# Mutating a minibinder against an HMA domain

The target was an HMA domain-containing protein from Mycoplasmatota, possibly a single domain of it.

Target sequence: MDMEKHMSIKGITCAGCLNRIDQGLKALGVFKFDYDFVNHDALIFYDDEDTSIDEIIKTINDMGYEANSI

Starting binder sequence: SLDELERGLERLADRFGPDYDLVARNFMRNIRRYARRGMSRAELKRLFRRVFDKQRDESAREDPDFARFNDEARRVLDRW

Here is the predicted structure of the unmutated complex.
């Protein structure tokens, strides 16, 4: 089932950071990643048969960013 | 127009490198979203000046090129 989740992401301080997160999430089966530079949060669109919100958060945190569900 | 601002940010991104294409697109997606929520041109300029300045300051040590991009993006916005 297609899911839409909202999360905070802190620590995006470089141009390559956004690209690495985007590519890492695509590899998990996330099909849209929409980051908000104003509020430092994101909308994540994924299929719950491919991945989970917990896996997405862990992946972002393992890269060195601080992600939390909202 | 927002199309003019977008072209300005795209031209800037071309001078910085391929990672900046996604950055510029993401900034424009943010700007368009806030415009759809009712922000005026003046309000958008005020908000995104603060965003670019903050990003410049926060990235200055880790990624000086990203800091410089945000500083120049602020100038593109100012001219808009």
């Amino acid at each position: 089932m297609d899911m839409e989740k909202h999360m905070s992401i802190k620590g995006i301080t470089c141009a390559g950071c956004l690209n690495r997160i985007d590519q890492g999430l695509k590899a998990l089966g996330v099909f849209k990643f929409d980051y908000d530079f104003v509020n430092h949060d994101a909308l994540i669109f994924y299929d719950d048969e491919d991945t989970s919100i917990d896996e997405i958060i862990k992946t972002i945190n393992d890269m060195g960013y601080e992600a939390n569900s909202i | 127009s927002l199309d003019e601002l977008e072209r300005g940010l795209e031209r800037l991104a071309d001078r910085f490198g391929p990672d900046y294409d996604l950055v510029a697109r993401n900034f424009m997606r943010n700007i368009r979203r806030y415009a759809r929520r009712g922000m005026s041109r003046a309000e958008l300029k005020r908000l995104f000046r603060r965003v670019f300045d903050k990003q410049r300051d926060e990235s200055a040590r880790e990624d000086p090129d990203f800091a410089r991009f945000n500083d120049e993006a602020r100038r593109v916005l100012d001219r808009w």

All structures and effects described here were computed, with none measured by experiment.

## 1. D19E and V51T

Together, D19E and V51T ranked higher than the starting binder, and this mutant became the template. On binder helix 2, E19 kept the contact with target A15 and the backbone hydrogen bond to target N19, but no longer packed against the latter. On helix 3, T51 met target F37 and V38 as valine had. These contacts did not explain the gain.

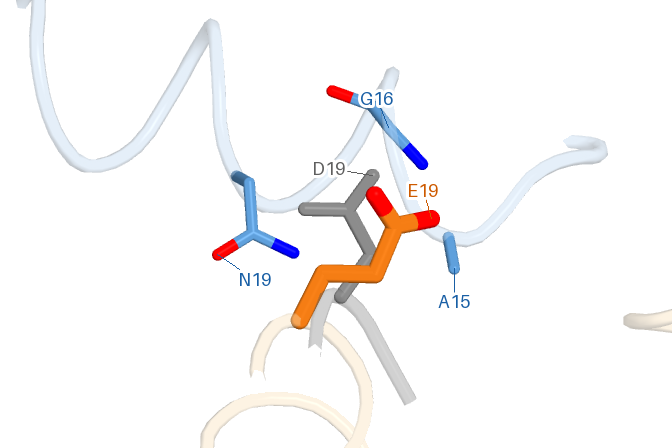
D19E with target A15, G16 and N19, showing the old side chain in gray, the new one in orange and target residues in blue. Throughout, dashed lines are the polar contacts of just the one model drawn; the description keeps to bonds found in a majority of the models.

## 2. R29I and Y34A

The R29I and Y34A mutant scored about level with the template, which was kept. I29 still touched target D34 but lost arginine's salt bridge to it and hydrogen bond to the target F33 backbone. A34 gave up tyrosine's contacts with target D36, V38 and N39, suggesting that these helix 2 interactions were dispensable.

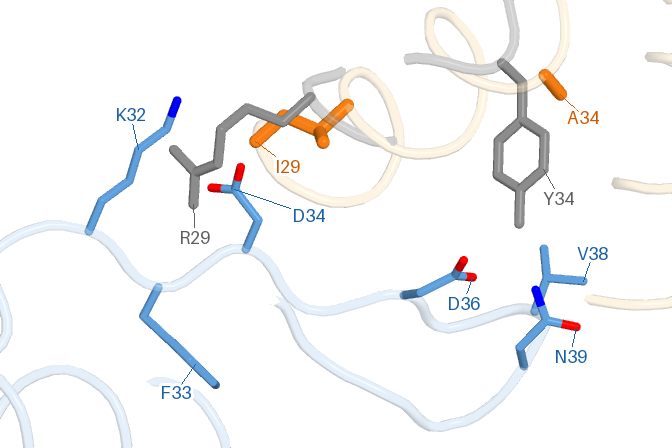
Y34A and R29I beside target K32, F33, D34, D36, V38 and N39.

## 3. R33Q

R33Q left predicted binding essentially unchanged and was not adopted. Binder R33 had formed salt bridges with target D34 and D36, whereas glutamine only grazed D34. Such charge pairs may gain little over their interactions with water.

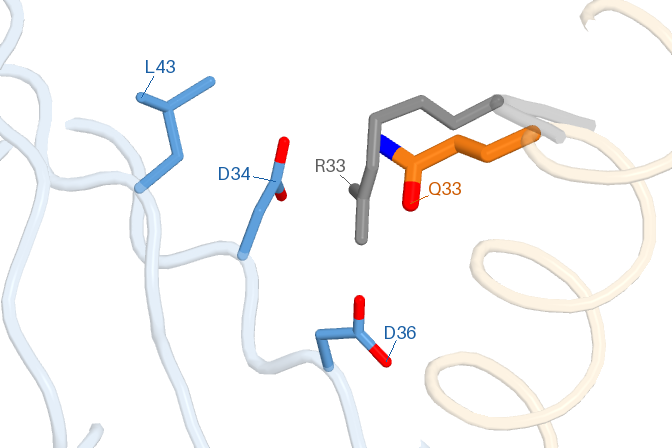
R33Q with target D34, D36 and L43.

## 4. N26L

N26L was predicted to boost binding and entered the template. On helix 2, asparagine had touched target L18, Y35 and F37 and hydrogen-bonded to the Y35 backbone. Leucine lost that bond, kept the packing and also reached target D34, while binder R29 lost its salt bridge there. A nonpolar side chain probably suited this largely hydrophobic patch better.

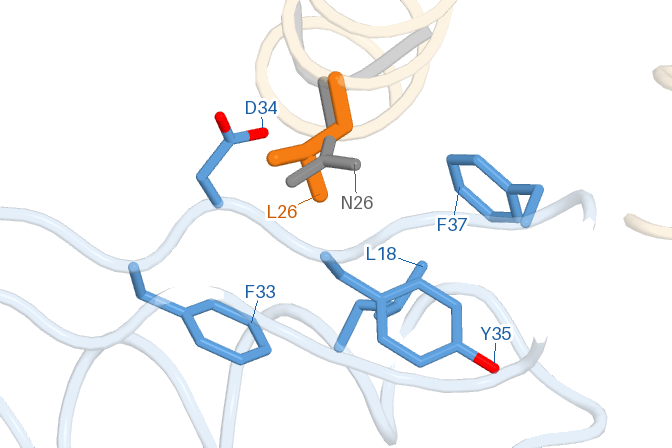
N26L among target L18, F33, D34, Y35 and F37.

## 5. Y34K

With Y34K, the binder scored below the template, so tyrosine stayed. Lysine replaced hydrogen bonds to target D36 and N39 with a salt bridge to D36, and still touched target V38. Since removing tyrosine had been tolerated in mutant 2, the cost may have been indirect: binder L26 lost contact with target D34 and Y35.

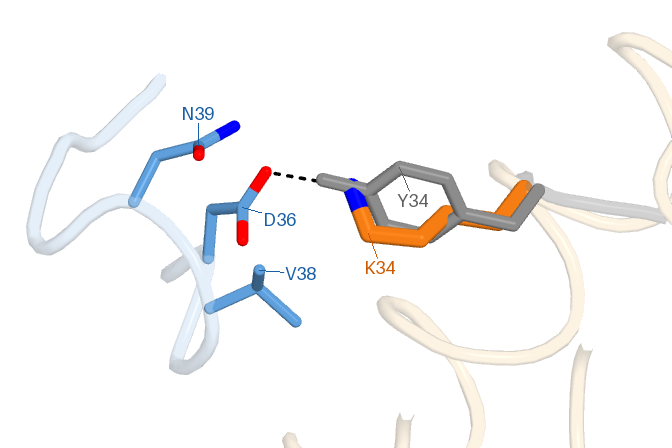
Y34K near target D36, V38 and N39.

## 6. E19K, Y34N and E62T

Combining E19K, Y34N and E62T made no clear difference to the ranking, and the template stood. K19 retained the contacts with target A15 and N19 despite the charge reversal, while N34 had no stable partner. T62 kept a hydrogen bond to target T13 and added another to its backbone. Gains and losses could have cancelled.

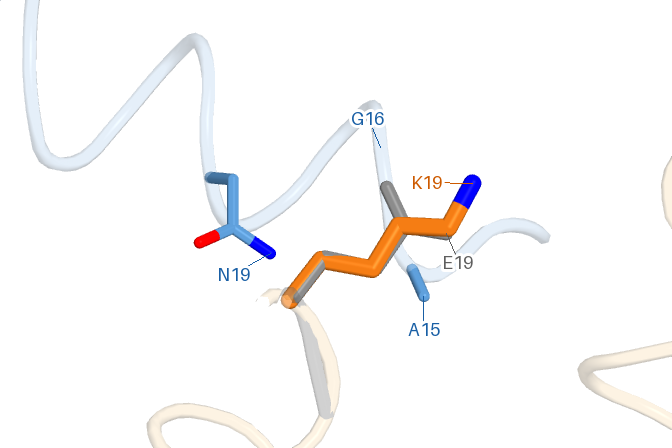
E19K alongside target A15, G16 and N19.

## 7. F27Y

F27Y ranked about even with the template and was set aside. Either ring rested against target F37 from helix 2. Neither the added hydroxyl nor a new hydrogen bond from binder S59 to the target T13 backbone brought an evident benefit.

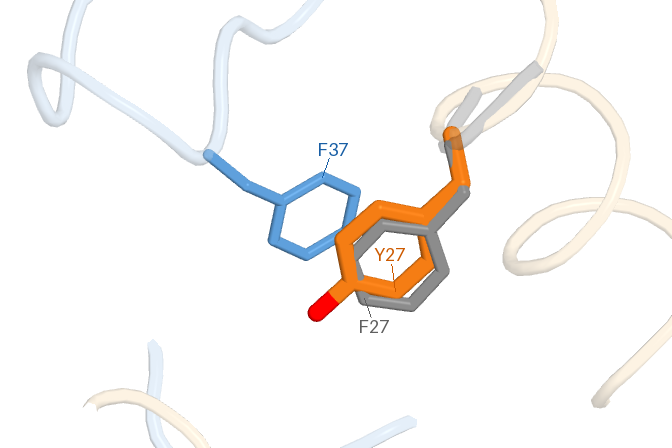
F27Y next to target F37.

## 8. F48Y

F48Y was predicted to diminish binding and was dropped. This helix 3 residue still touched target V38, but binder L26 lost target D34 and Y35, and binder N30 lost its bond to the Y35 backbone while gaining other contacts. The hydroxyl may have fitted poorly here and shifted neighboring helix 2.

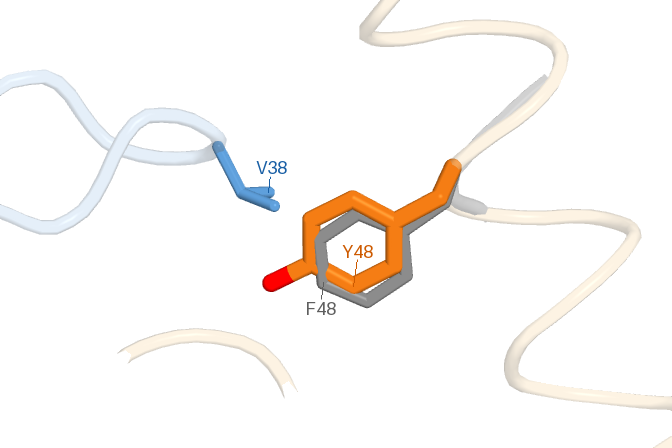
F48Y next to target V38.

## 9. F27Y and S59A

Pairing F27Y with S59A scored much like the template, and neither was retained. Y27 again preserved the contact with target F37. A59 only brushed target T13, against which serine had rested, so the serine seemed to contribute little.

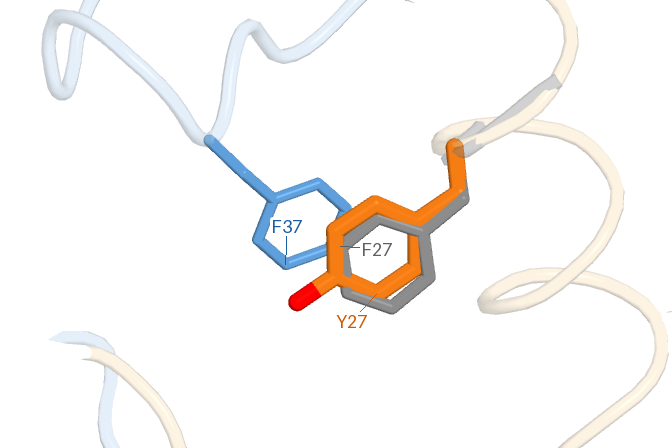
F27Y in the double mutant, with target F37.

## 10. Y34R, Q55W and E58L

The mutant carrying Y34R, Q55W and E58L scored above the template and replaced it. On helix 3, Q55 had touched only target F37, whereas W55 spread across target I12, Y35, F37 and H40 and hydrogen-bonded to the F37 backbone. L58 settled against target T13, which glutamate had only skimmed. R34 exchanged tyrosine's hydrogen bonds for a salt bridge to target D36 and stayed against target V38. The broad indole ring was a plausible source of the gain, but no mutation was tested alone.

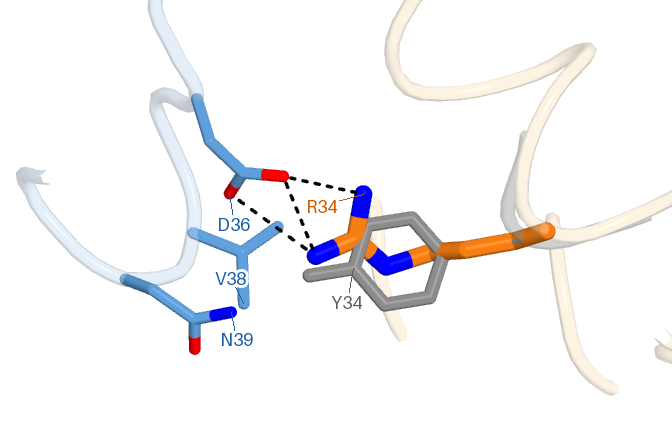
Y34R with target D36, V38 and N39.

## 11. L22D, F27D and F48N

L22D, F27D and F48N together ranked far lower than the template and were discarded. Binder L22 had covered target L18, N19 and D22, but aspartate scarcely reached N19. D27 put a charge against target F37, and N48 lost hold of target V38. Stripping away hydrophobic side chains probably harmed the interface, and perhaps the binder's fold.

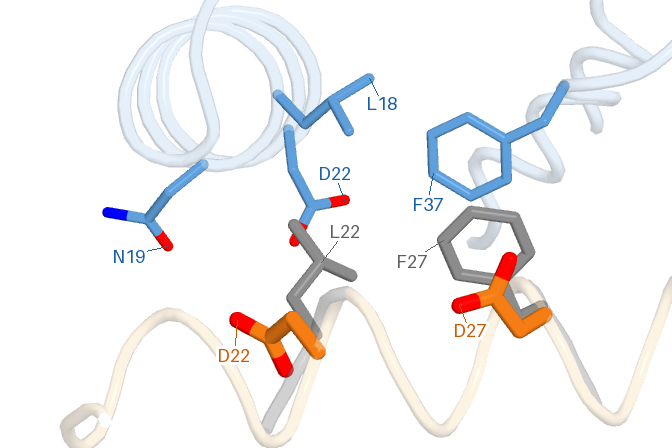
L22D and F27D with target L18, N19, D22 and F37.

## 12. L22M, F27I and N30F

L22M, F27I and N30F were predicted to diminish binding sharply, leaving the template in place. M22 and I27 kept their predecessors' partners. F30 lay against target Y35 and D36 but could not reproduce asparagine's hydrogen bonds to the target backbone at Y35 and F37. That loss was a likely cause, though not isolated, and binder L26 also lost target Y35.

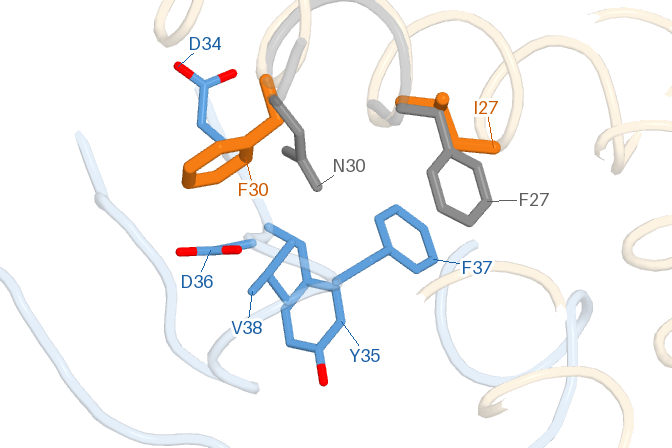
N30F and F27I beside target D34, Y35, D36, F37 and V38.

## 13. L26N and W55Q

The reversions L26N and W55Q scored below the template and were not kept. N26 regained its bond to the target Y35 backbone, and Q55 bonded to the target I12 backbone, but tryptophan's broad packing shrank to target F37 alone. Hydrogen bonds apparently did not compensate for nonpolar contact, although the change at position 26 could by itself have explained the decline.

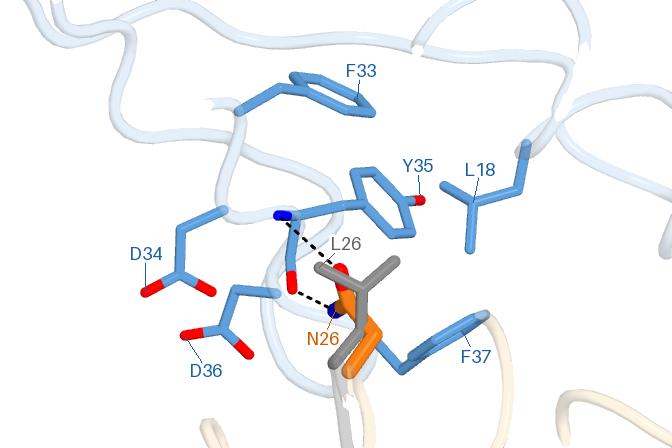
L26N among target L18, F33, D34, Y35, D36 and F37.

## 14. L22K and L58V

With L22K and L58V, the mutant ranked much lower, and the template was retained. V58 still touched target T13. K22 traded leucine's packing for a salt bridge with target D22 and approached the similarly charged target K26, while binder E19 lost its contacts. As in mutant 11, a charge at binder position 22 seemed a poor substitute for leucine.

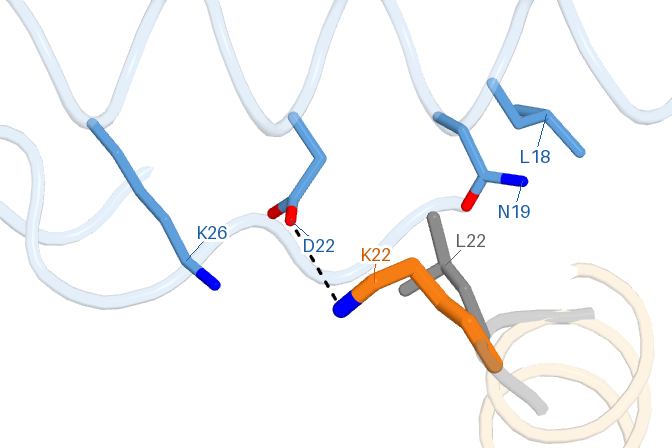
L22K near target L18, N19, D22 and K26.

## 15. E19Q and R29E

E19Q with R29E scored on a par with the template, which went unchanged. Q19 added a hydrogen bond to the target G16 backbone. Binder R29 had sat near positive target K32, and E29 sat near negative target D34, perhaps exchanging one repulsion for another.

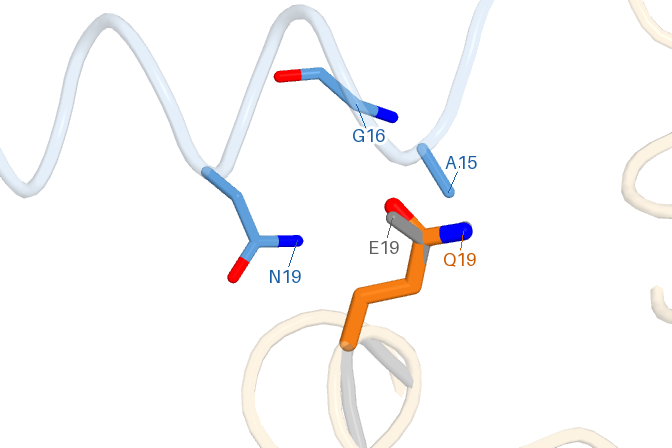
E19Q with target A15, G16 and N19.

## 16. V23M and D63M

Introducing V23M and D63M was predicted to diminish binding greatly, and both were rejected. On helix 2, M23 extended beyond valine's partner, target A15, to target L18. In the loop after helix 3, M63 still touched target C14 but lost aspartate's hydrogen bond to the A15 backbone. Crowding, the missing bond or both could have been responsible.

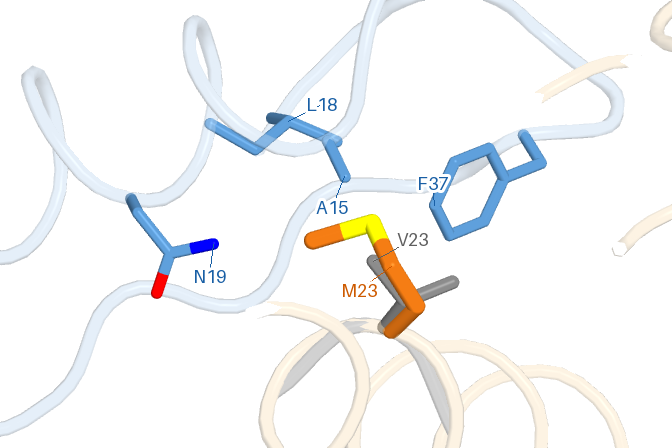
V23M among target A15, L18, N19 and F37.

## 17. E19N, V23Q and E62T

The combination of E19N, V23Q and E62T ranked lower than the template and was not carried forward. Q23 reached target L18 and bonded to the target A15 backbone, and T62 bonded to target T13. However, binder residue 19 lost A15, and binder L26 lost target Y35. A longer residue at position 23 may again have disturbed the fit.

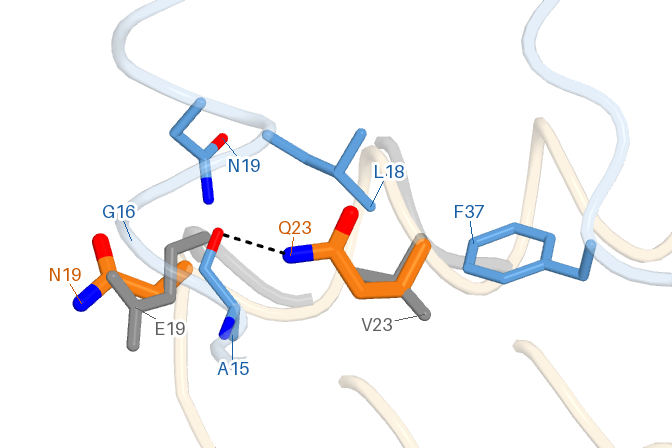
V23Q and E19N with target A15, G16, L18, N19 and F37.

## 18. V23L, L47F and L58F

V23L, L47F and L58F scored far below the template, which was kept. The replaced residues had touched target A15, V38 and T13, respectively. The mutant could not be placed reliably on the target, so its contacts were unknown. Every mutation added bulk, making crowding a possible explanation.

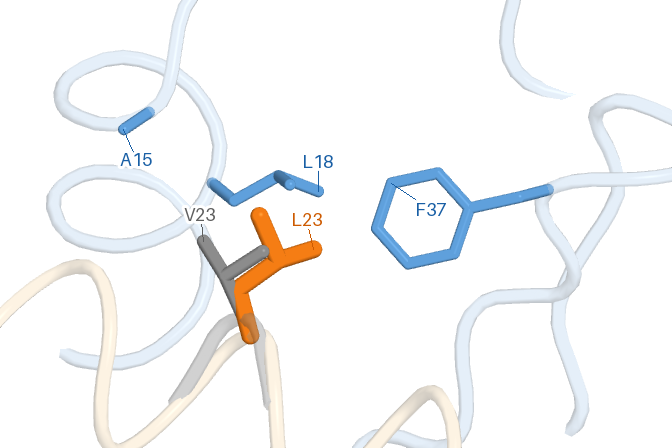
V23L, with the mutant overlaid on the template's pose, near target A15, L18 and F37.

## The final design and what the target favored

Mutant 10 was the best design overall, ranking far higher than the start, with a confidently predicted interface. It carried D19E, N26L, Y34R, V51T, Q55W and E58L.

Final sequence: SLDELERGLERLADRFGPEYDLVARLFMRNIRRRARRGMSRAELKRLFRRTFDKWRDLSAREDPDFARFNDEARRVLDRW

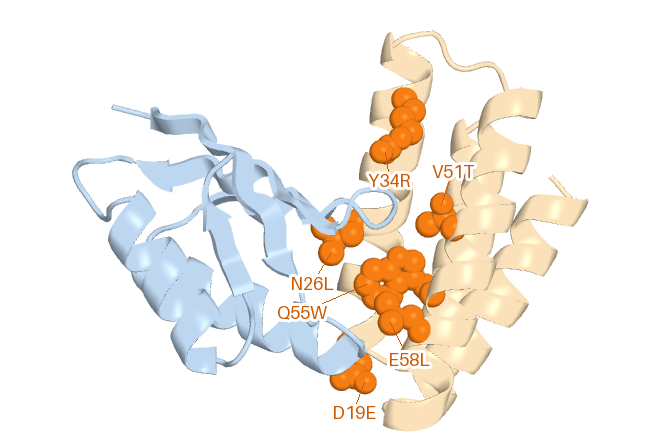
The final complex, with the target in pale blue, the binder in pale orange and side chains changed from the start as orange spheres.

The predictions favored nonpolar coverage of target L18, Y35, F37 and V38 by binder helices 2 and 3. Single mutations supported leucine over asparagine at binder position 26 and phenylalanine over tyrosine at 48, while either ring served at 27. Combined mutations pointed less directly to leucine at 22, a compact valine at 23 and a broad aromatic such as tryptophan at 55.

Among polar residues, the predictions appeared to favor keeping binder N30 and D63, which hydrogen-bonded to the target backbone, though neither was changed alone. Binder positions 19, 29, 33, 59 and 62 were more permissive, as was 34 apart from lysine, and salt bridges to target D34 and D36 showed no clear benefit by themselves. The changes to avoid, judging mostly from combined mutants, were a charge at binder position 22, extra bulk at 23, polar replacements for the rings at 27 and 48, and loss of the backbone bonds made by 30 and 63.